The starting design is a nanobody that lays its CDR3 loop along a strand of its target, a protein containing a TrmB transcription regulator N-terminal domain.

Target sequence: MAKCRKSAEKVPESDNGLLKSVGNYIKVELTKQQQIIYKRIVEKGEVTTVEVENLLGVKQRRARAILKEMIDKNIITRIGASKNTRYILKETNH

Starting nanobody: EVQLVESGGGLVQPGGSLRLSCAASGVTFGDDAMGWFRQAPGKGREFVATHSISGGGGRTNYADSVKGRFTISRDNAGNSVYLQMNSLRAEDTAVYYCLFALFRDGPVPYVAPYWGQGTQVTVSS

This is the structural model for those sequences.
Amino acid sequence: MAKCRKSAEKVPESDNGLLKSVGNYIKVELTKQQQIIYKRIVEKGEVTTVEVENLLGVKQRRARAILKEMIDKNIITRIGASKNTRYILKETNH
Amino acid sequence: EVQLVESGGGLVQPGGSLRLSCAASGVTFGDDAMGWFRQAPGKGREFVATHSISGGGGRTNYADSVKGRFTISRDNAGNSVYLQMNSLRAEDTAVYYCLFALFRDGPVPYVAPYWGQGTQVTVSS
């Protein structure tokens, strides 16, 4: 049977061991600080900027920069208004 | 290959109970977290409960809305996580998703989050 490949999406890594069942998730490169934040969100459901400051021992500007990078990596999202801003896990499926 | 298999959802009357299961396979367990999130129609995905393994042993955490009613547990082999849901209310109606998040250190540290396909819980008279 000739394989008429639709442009079924090629895996970014050829041997990503998660590709078939693995269409299920993608490895997301995170620094050690970002892993700490991500784990906190998994454990508590959310995190605020102040909690990141305390968790990592960094000032607000640095905490916001780290969180923004994680948003850009598409693994967390920002919710809430102004004073109630917080960060939660992003649904990554489909 | 990683697989998550969710089960245990269904229709139940207010005040009833259900037990959700999520079995993970295809991974070597270690530094990880497993847990439950839920999504009602028209709402975002909401944290329910987690069990994580990290420095100092396992931890459990619950959303305030379910404390005292829901209990998360993990079997001895670490392959499965369970959510015992008691005293169910109409507001608990949602699709419940299992999350497995694997943390890896090394030259290129990463997280690998996996979401299950969901199991429907409906609490209705």

Numbering runs sequentially along each chain, with no antibody scheme. Binder P109 and V111 form backbone hydrogen bonds with target L30 and V28. The target helix bearing Y38, K39, V42 and E43 meets all three CDRs, while framework residues reach target L89 and E91. The structures are computed, so every effect on binding is a prediction rather than a measurement.

Each candidate makes replacements in the binder and is compared with the parent, the best design so far.

## Positions 57 and 108

What happens with G to I at position 57 and V to I at position 108? G57 has no steady target contact, and V108 rests against target E29.

Result: A predicted gain, and this candidate becomes the parent. I57 stays off the target and I108 still meets E29. Binder V111 gains contact with target Q35, though binder D31 loses its salt bridge to target K39. Isoleucine may cover E29 better, but neither replacement can be credited alone.

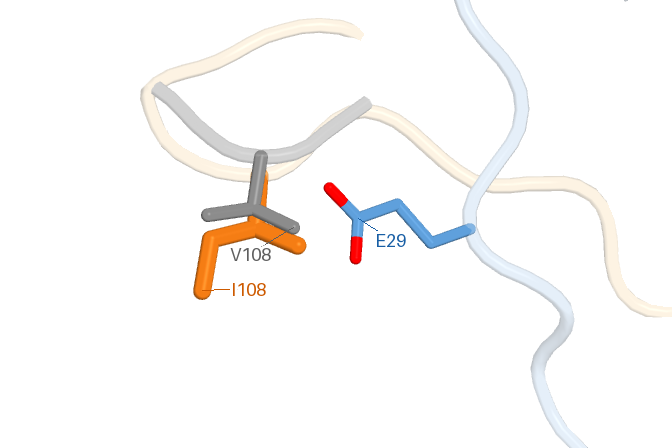
V to I at position 108 beside E29, with the old side chain gray, the new one orange and target residues blue. Here and below, any dashes link polar atoms that lie close in one sampled model; the description keeps to bonds found in a majority of the models.

## Positions 108 and 109

How does I to G at position 108 fare with P to L at position 109? I108 lies on target E29, and P109 bonds to the backbone of target L30.

Result: A large predicted loss. L109 keeps the bond and reaches target K32, but G108 hardly meets E29. Glycine may both remove packing and loosen the loop.

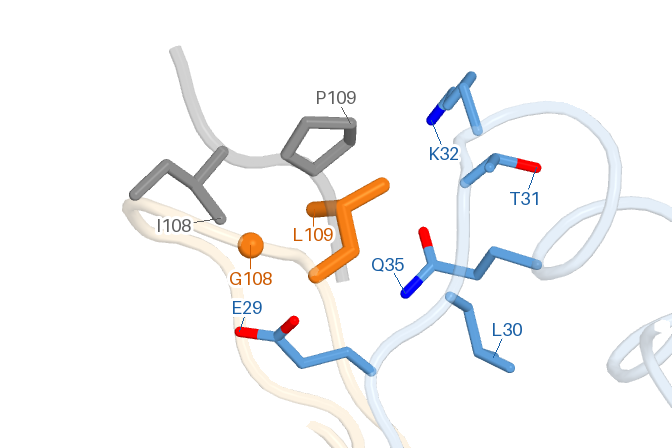
I to G at position 108 and P to L at position 109, near target E29 through K32.

## Positions 50 and 109

What about T to F at position 50 with P to R at position 109? T50 sits against target V42 and E43, while P109 pairs with target L30.

Result: Predicted affinity is far lower. The model cannot place this binder confidently, so no contacts can be read. A ring might crowd the helix, or arginine might repel target K32.

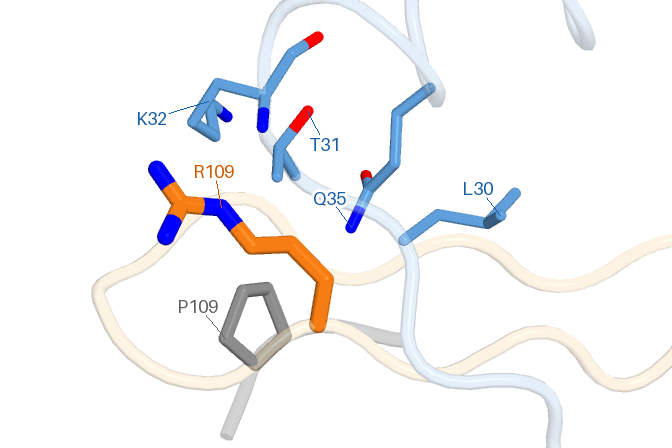
P to R at position 109, overlaid on the parent's pose near target L30, T31, K32 and Q35.

## Positions 33 and 113

What follows from A to I at position 33 and P to L at position 113? A33 only grazes target V42, as P113 does target I26 and Y38.

Result: Predicted affinity is higher, and both replacements carry forward. I33 packs against target K39, V42 and E43. L113 touches Y38 and forms a backbone hydrogen bond with I26, while binder W115 forms one with target N24. Leucine has the backbone NH that proline lacks, which probably extends the strand pairing, though I33 may contribute too.

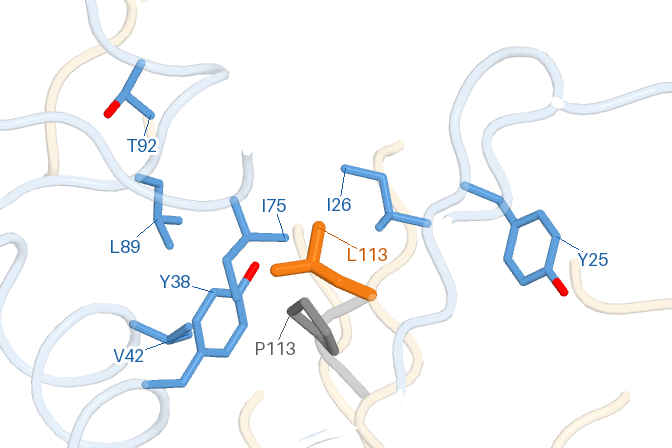
P to L at position 113, among target residues including I26, Y38, V42 and L89.

## Positions 50 and 109 again

What comes of T to S at position 50 and P to Y at position 109? T50 now hydrogen-bonds to the backbone of target E43, and P109 to that of L30.

Result: Predicted affinity is about the same, so the parent stays. Both bonds survive, and Y109 adds contact with target K32 and Q35, while binder D105 loses its salt bridge to K32. Serine's hydroxyl appears to serve as threonine's does.

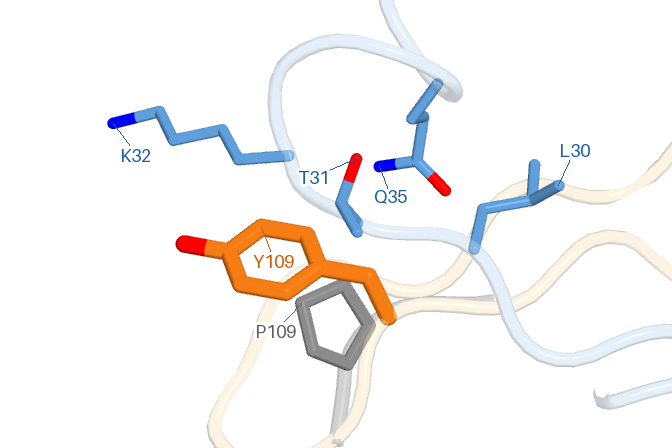
P to Y at position 109, near target L30, K32 and Q35.

## Positions 53 and 109

How do I to D at position 53 and P to Q at position 109 compare? I53 just brushes target K39, and P109 pairs with target L30.

Result: There is little predicted change. D53 finds no steady partner. Q109 keeps the pairing and bonds to the backbone of target K32, but binder S54 and Y110 each lose a hydrogen bond. The L30 bond uses only backbone atoms, which may explain why different side chains preserve it.

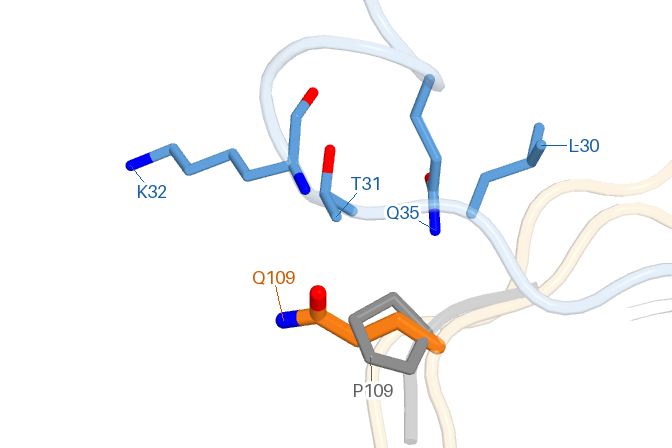
P to Q at position 109, near target L30, K32 and Q35.

## Position 32

What does D to N at position 32 do? D32 has no lasting contact with the target.

Result: This brings a predicted gain and a new parent. N32 also stays off the target, but neighboring D31 regains its salt bridge to target K39, and other contacts shift. Removing a charge may settle CDR1, though direct contacts do not explain the gain.

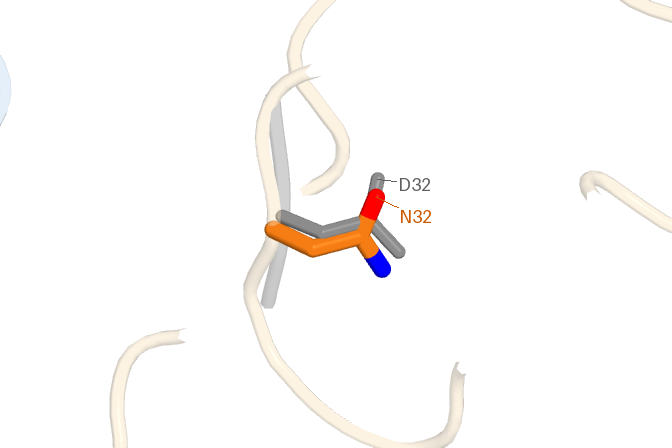
D to N at position 32, with no target residue close enough to draw.

## Positions 111 and 113

What happens with V to I at position 111 and L to F at position 113? V111 pairs with target V28 and nestles against L30, Q35 and Y38, while L113 pairs with target I26.

Result: Predicted affinity falls sharply. Both backbone bonds remain and F113 reaches target V42, but the pose shifts and binder R45 loses its backbone bond to target T92. The added bulk may not fit between strand and helix.

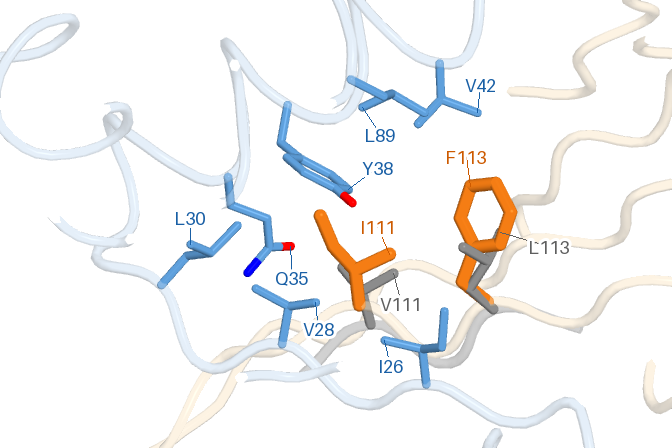
V to I at position 111 and L to F at position 113, with the parent overlaid on the new pose near target I26, V28, Y38 and V42.

## Positions 104 and 105

What about R to E at position 104 and D to S at position 105? R104 bonds to target Q35 through its backbone, and D105 has no steady contact in this parent.

Result: Predicted affinity hardly moves. E104 keeps the bond despite the reversed charge, and S105 stays free, suggesting that these side chains matter little.

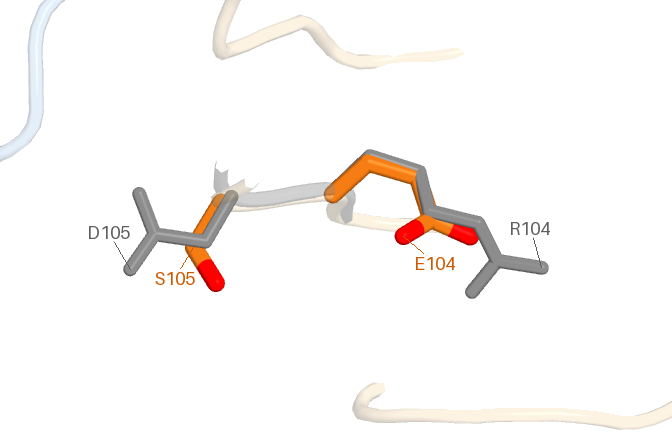
R to E at position 104 and D to S at position 105, with no target residue near enough to show.

## Positions 112 and 114

How does A to E at position 112 fare with Y to W at position 114? A112 skims target Y25, I26 and K27, and Y114 leans on Y25.

Result: The prediction is essentially unchanged. E112 hydrogen-bonds to Y25 and touches K27, while W114 keeps the Y25 contact. Water may compete for the new polar bond, limiting its value.

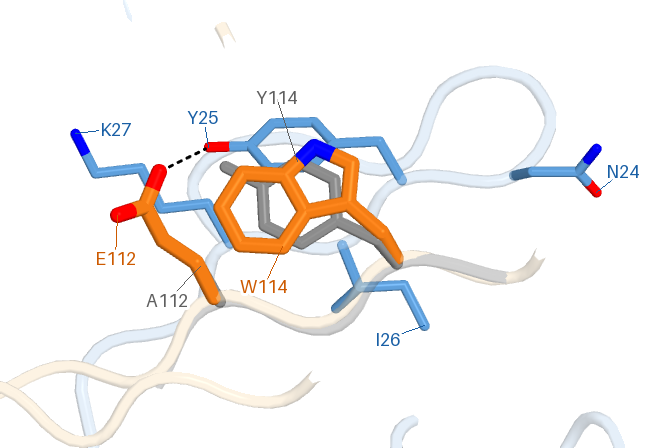
A to E at position 112 and Y to W at position 114, beside target N24 through K27.

## Positions 33 and 103

What follows from I to V at position 33 and F to Y at position 103? I33 covers target K39, V42 and E43, and F103 covers target Q35, Y38 and K39.

Result: No clear predicted gain or loss appears. Both keep their partners, probably because their shapes change little. Y103 adds a hydrogen bond to the K39 backbone, while binder D31 loses its salt bridge.

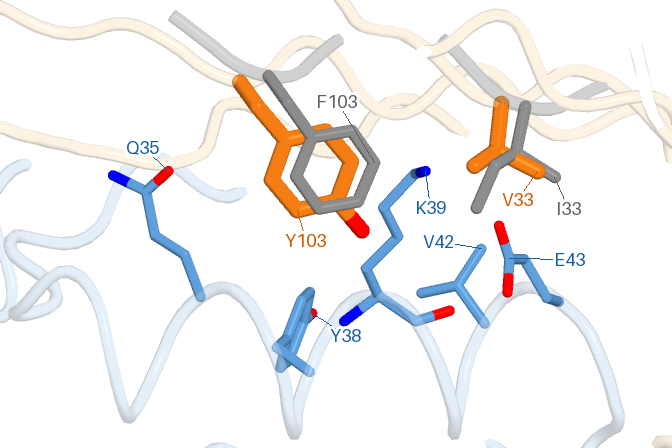
I to V at position 33 and F to Y at position 103, against target Y38, K39, V42 and E43.

## Positions 33 and 50

What comes of I to D at position 33 and T to D at position 50? I33 lies across target K39, V42 and E43, and T50 bonds to the E43 backbone.

Result: The predicted loss is large, and the pose moves. D33 forms a salt bridge with K39, but both aspartates sit near the negative E43, and position 50 loses its hydrogen bond. Repulsion probably outweighs the new bridge.

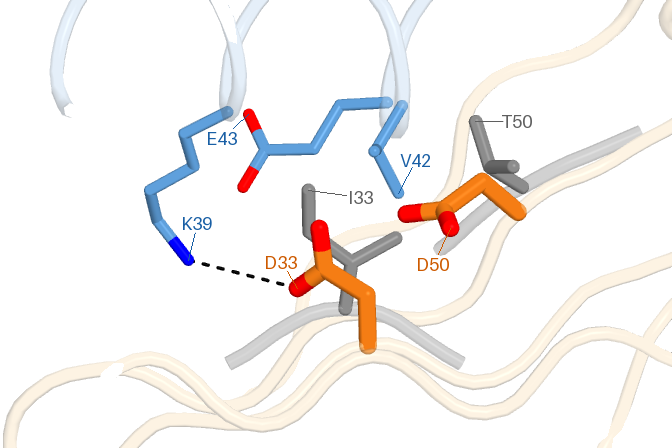
I to D at position 33 and T to D at position 50, facing target K39, V42 and E43.

## Positions 108 and 113

What happens on returning I to V at position 108 and L to P at position 113? I108 touches target E29, and L113 pairs with target I26.

Result: Predicted affinity is much lower. V108 still meets E29, but P113 cannot donate the bond to I26, and framework contacts with target T92 disappear. Proline is the likelier cause, although it is not tested alone.

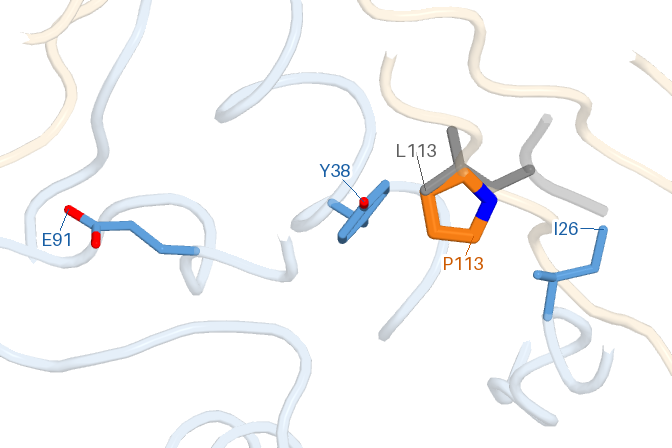
L to P at position 113, near target I26, Y38 and E91.

## Position 113

What does L to Y at position 113 do on its own? The backbone of L113 bonds to target I26.

Result: It causes a large predicted loss. Y113 keeps that bond and packs against target I26 and Y38, yet binder R45 loses its bond to target T92, and binder L99 leaves target V42. The ring seems too bulky, disturbing contacts around it.

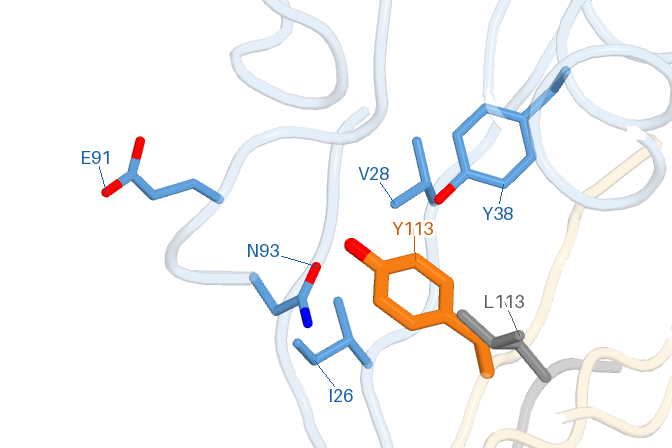
L to Y at position 113, among target I26, V28, Y38 and E91.

## Position 54

How does S to N at position 54 compare? S54 makes only glancing contact with target K39.

Result: Predicted affinity stays about level. N54 hydrogen-bonds to K39, but a bond to a flexible lysine may be worth little.

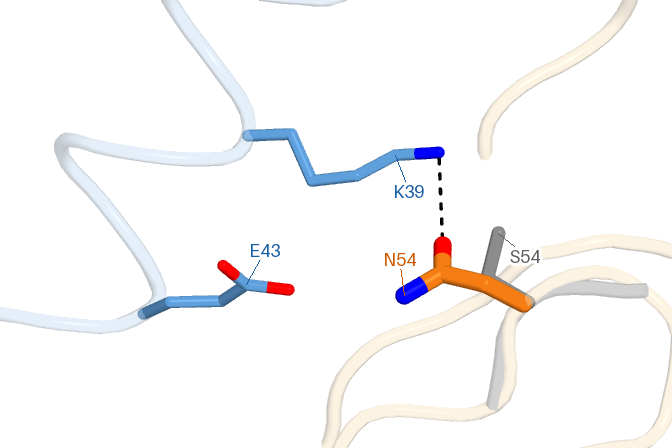
S to N at position 54, with the parent overlaid on the new pose near target K39 and E43.

## Positions 110 and 113

What about Y to L at position 110 with L to F at position 113? Y110 rests on target K27 and bonds through its backbone to target Q35, while L113 pairs with target I26.

Result: A predicted loss. L110 keeps both contacts and adds target V28. F113 retains its pairing and reaches target Y38, V42 and L89, but the framework again loses contacts with T92. This fits crowding by a ring at 113, though L110 may share responsibility.

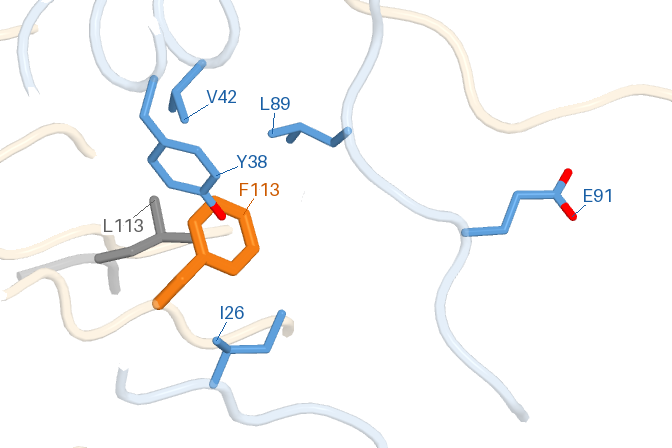
L to F at position 113, surrounded by target I26, Y38, V42, L89 and E91.

## Position 31

What follows from D to E at position 31? D31 forms a salt bridge with target K39.

Result: Predicted affinity is much the same, and the parent stays. E31 keeps the bridge and adds some packing against K39, so either acid appears to serve.

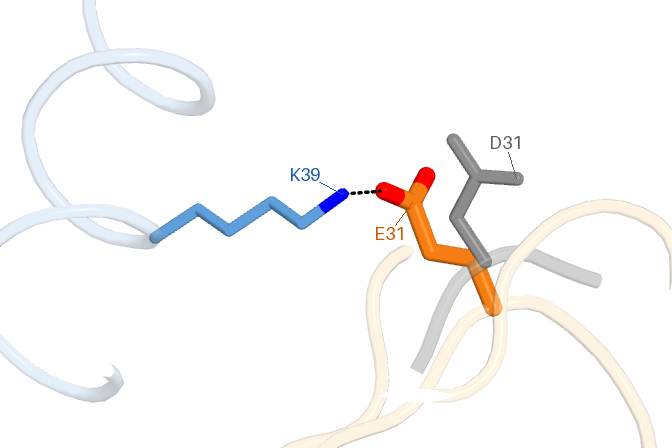
D to E at position 31, beside target K39.

## The final design

The best design combines D to N at position 32, A to I at position 33, G to I at position 57, V to I at position 108 and P to L at position 113. Its predicted affinity is far higher than the start's, and its interface is modeled with confidence.

Final nanobody: EVQLVESGGGLVQPGGSLRLSCAASGVTFGDNIMGWFRQAPGKGREFVATHSISGGIGRTNYADSVKGRFTISRDNAGNSVYLQMNSLRAEDTAVYYCLFALFRDGPIPYVALYWGQGTQVTVSS

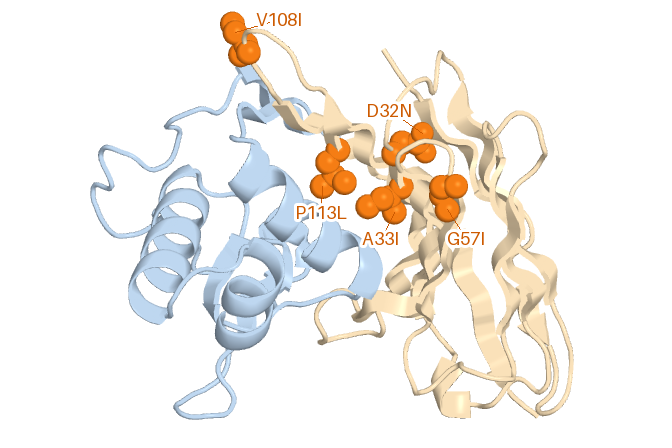
The final complex, with the target pale blue, the binder pale orange and side chains that differ from the start as orange spheres.

The predictions favor an extended backbone pairing, joining binder positions 109, 111, 113 and 115 to target L30, V28, I26 and N24. Leucine suits position 113, whereas every candidate replacing it with proline or an aromatic residue shows a predicted loss. Valine at 111 and isoleucine or valine at 108 are the safer choices, while 109 accepts tyrosine or glutamine as well as proline.

Against the target helix, the predictions favor isoleucine or valine at 33, an aromatic ring at 103 and a small hydroxyl side chain at 50. An acid at 31 suits target K39, and neutral asparagine is preferred to aspartate at 32. They argue against placing acids at both 33 and 50 beside target E43, and against adding bulk that costs the framework its contacts with target T92.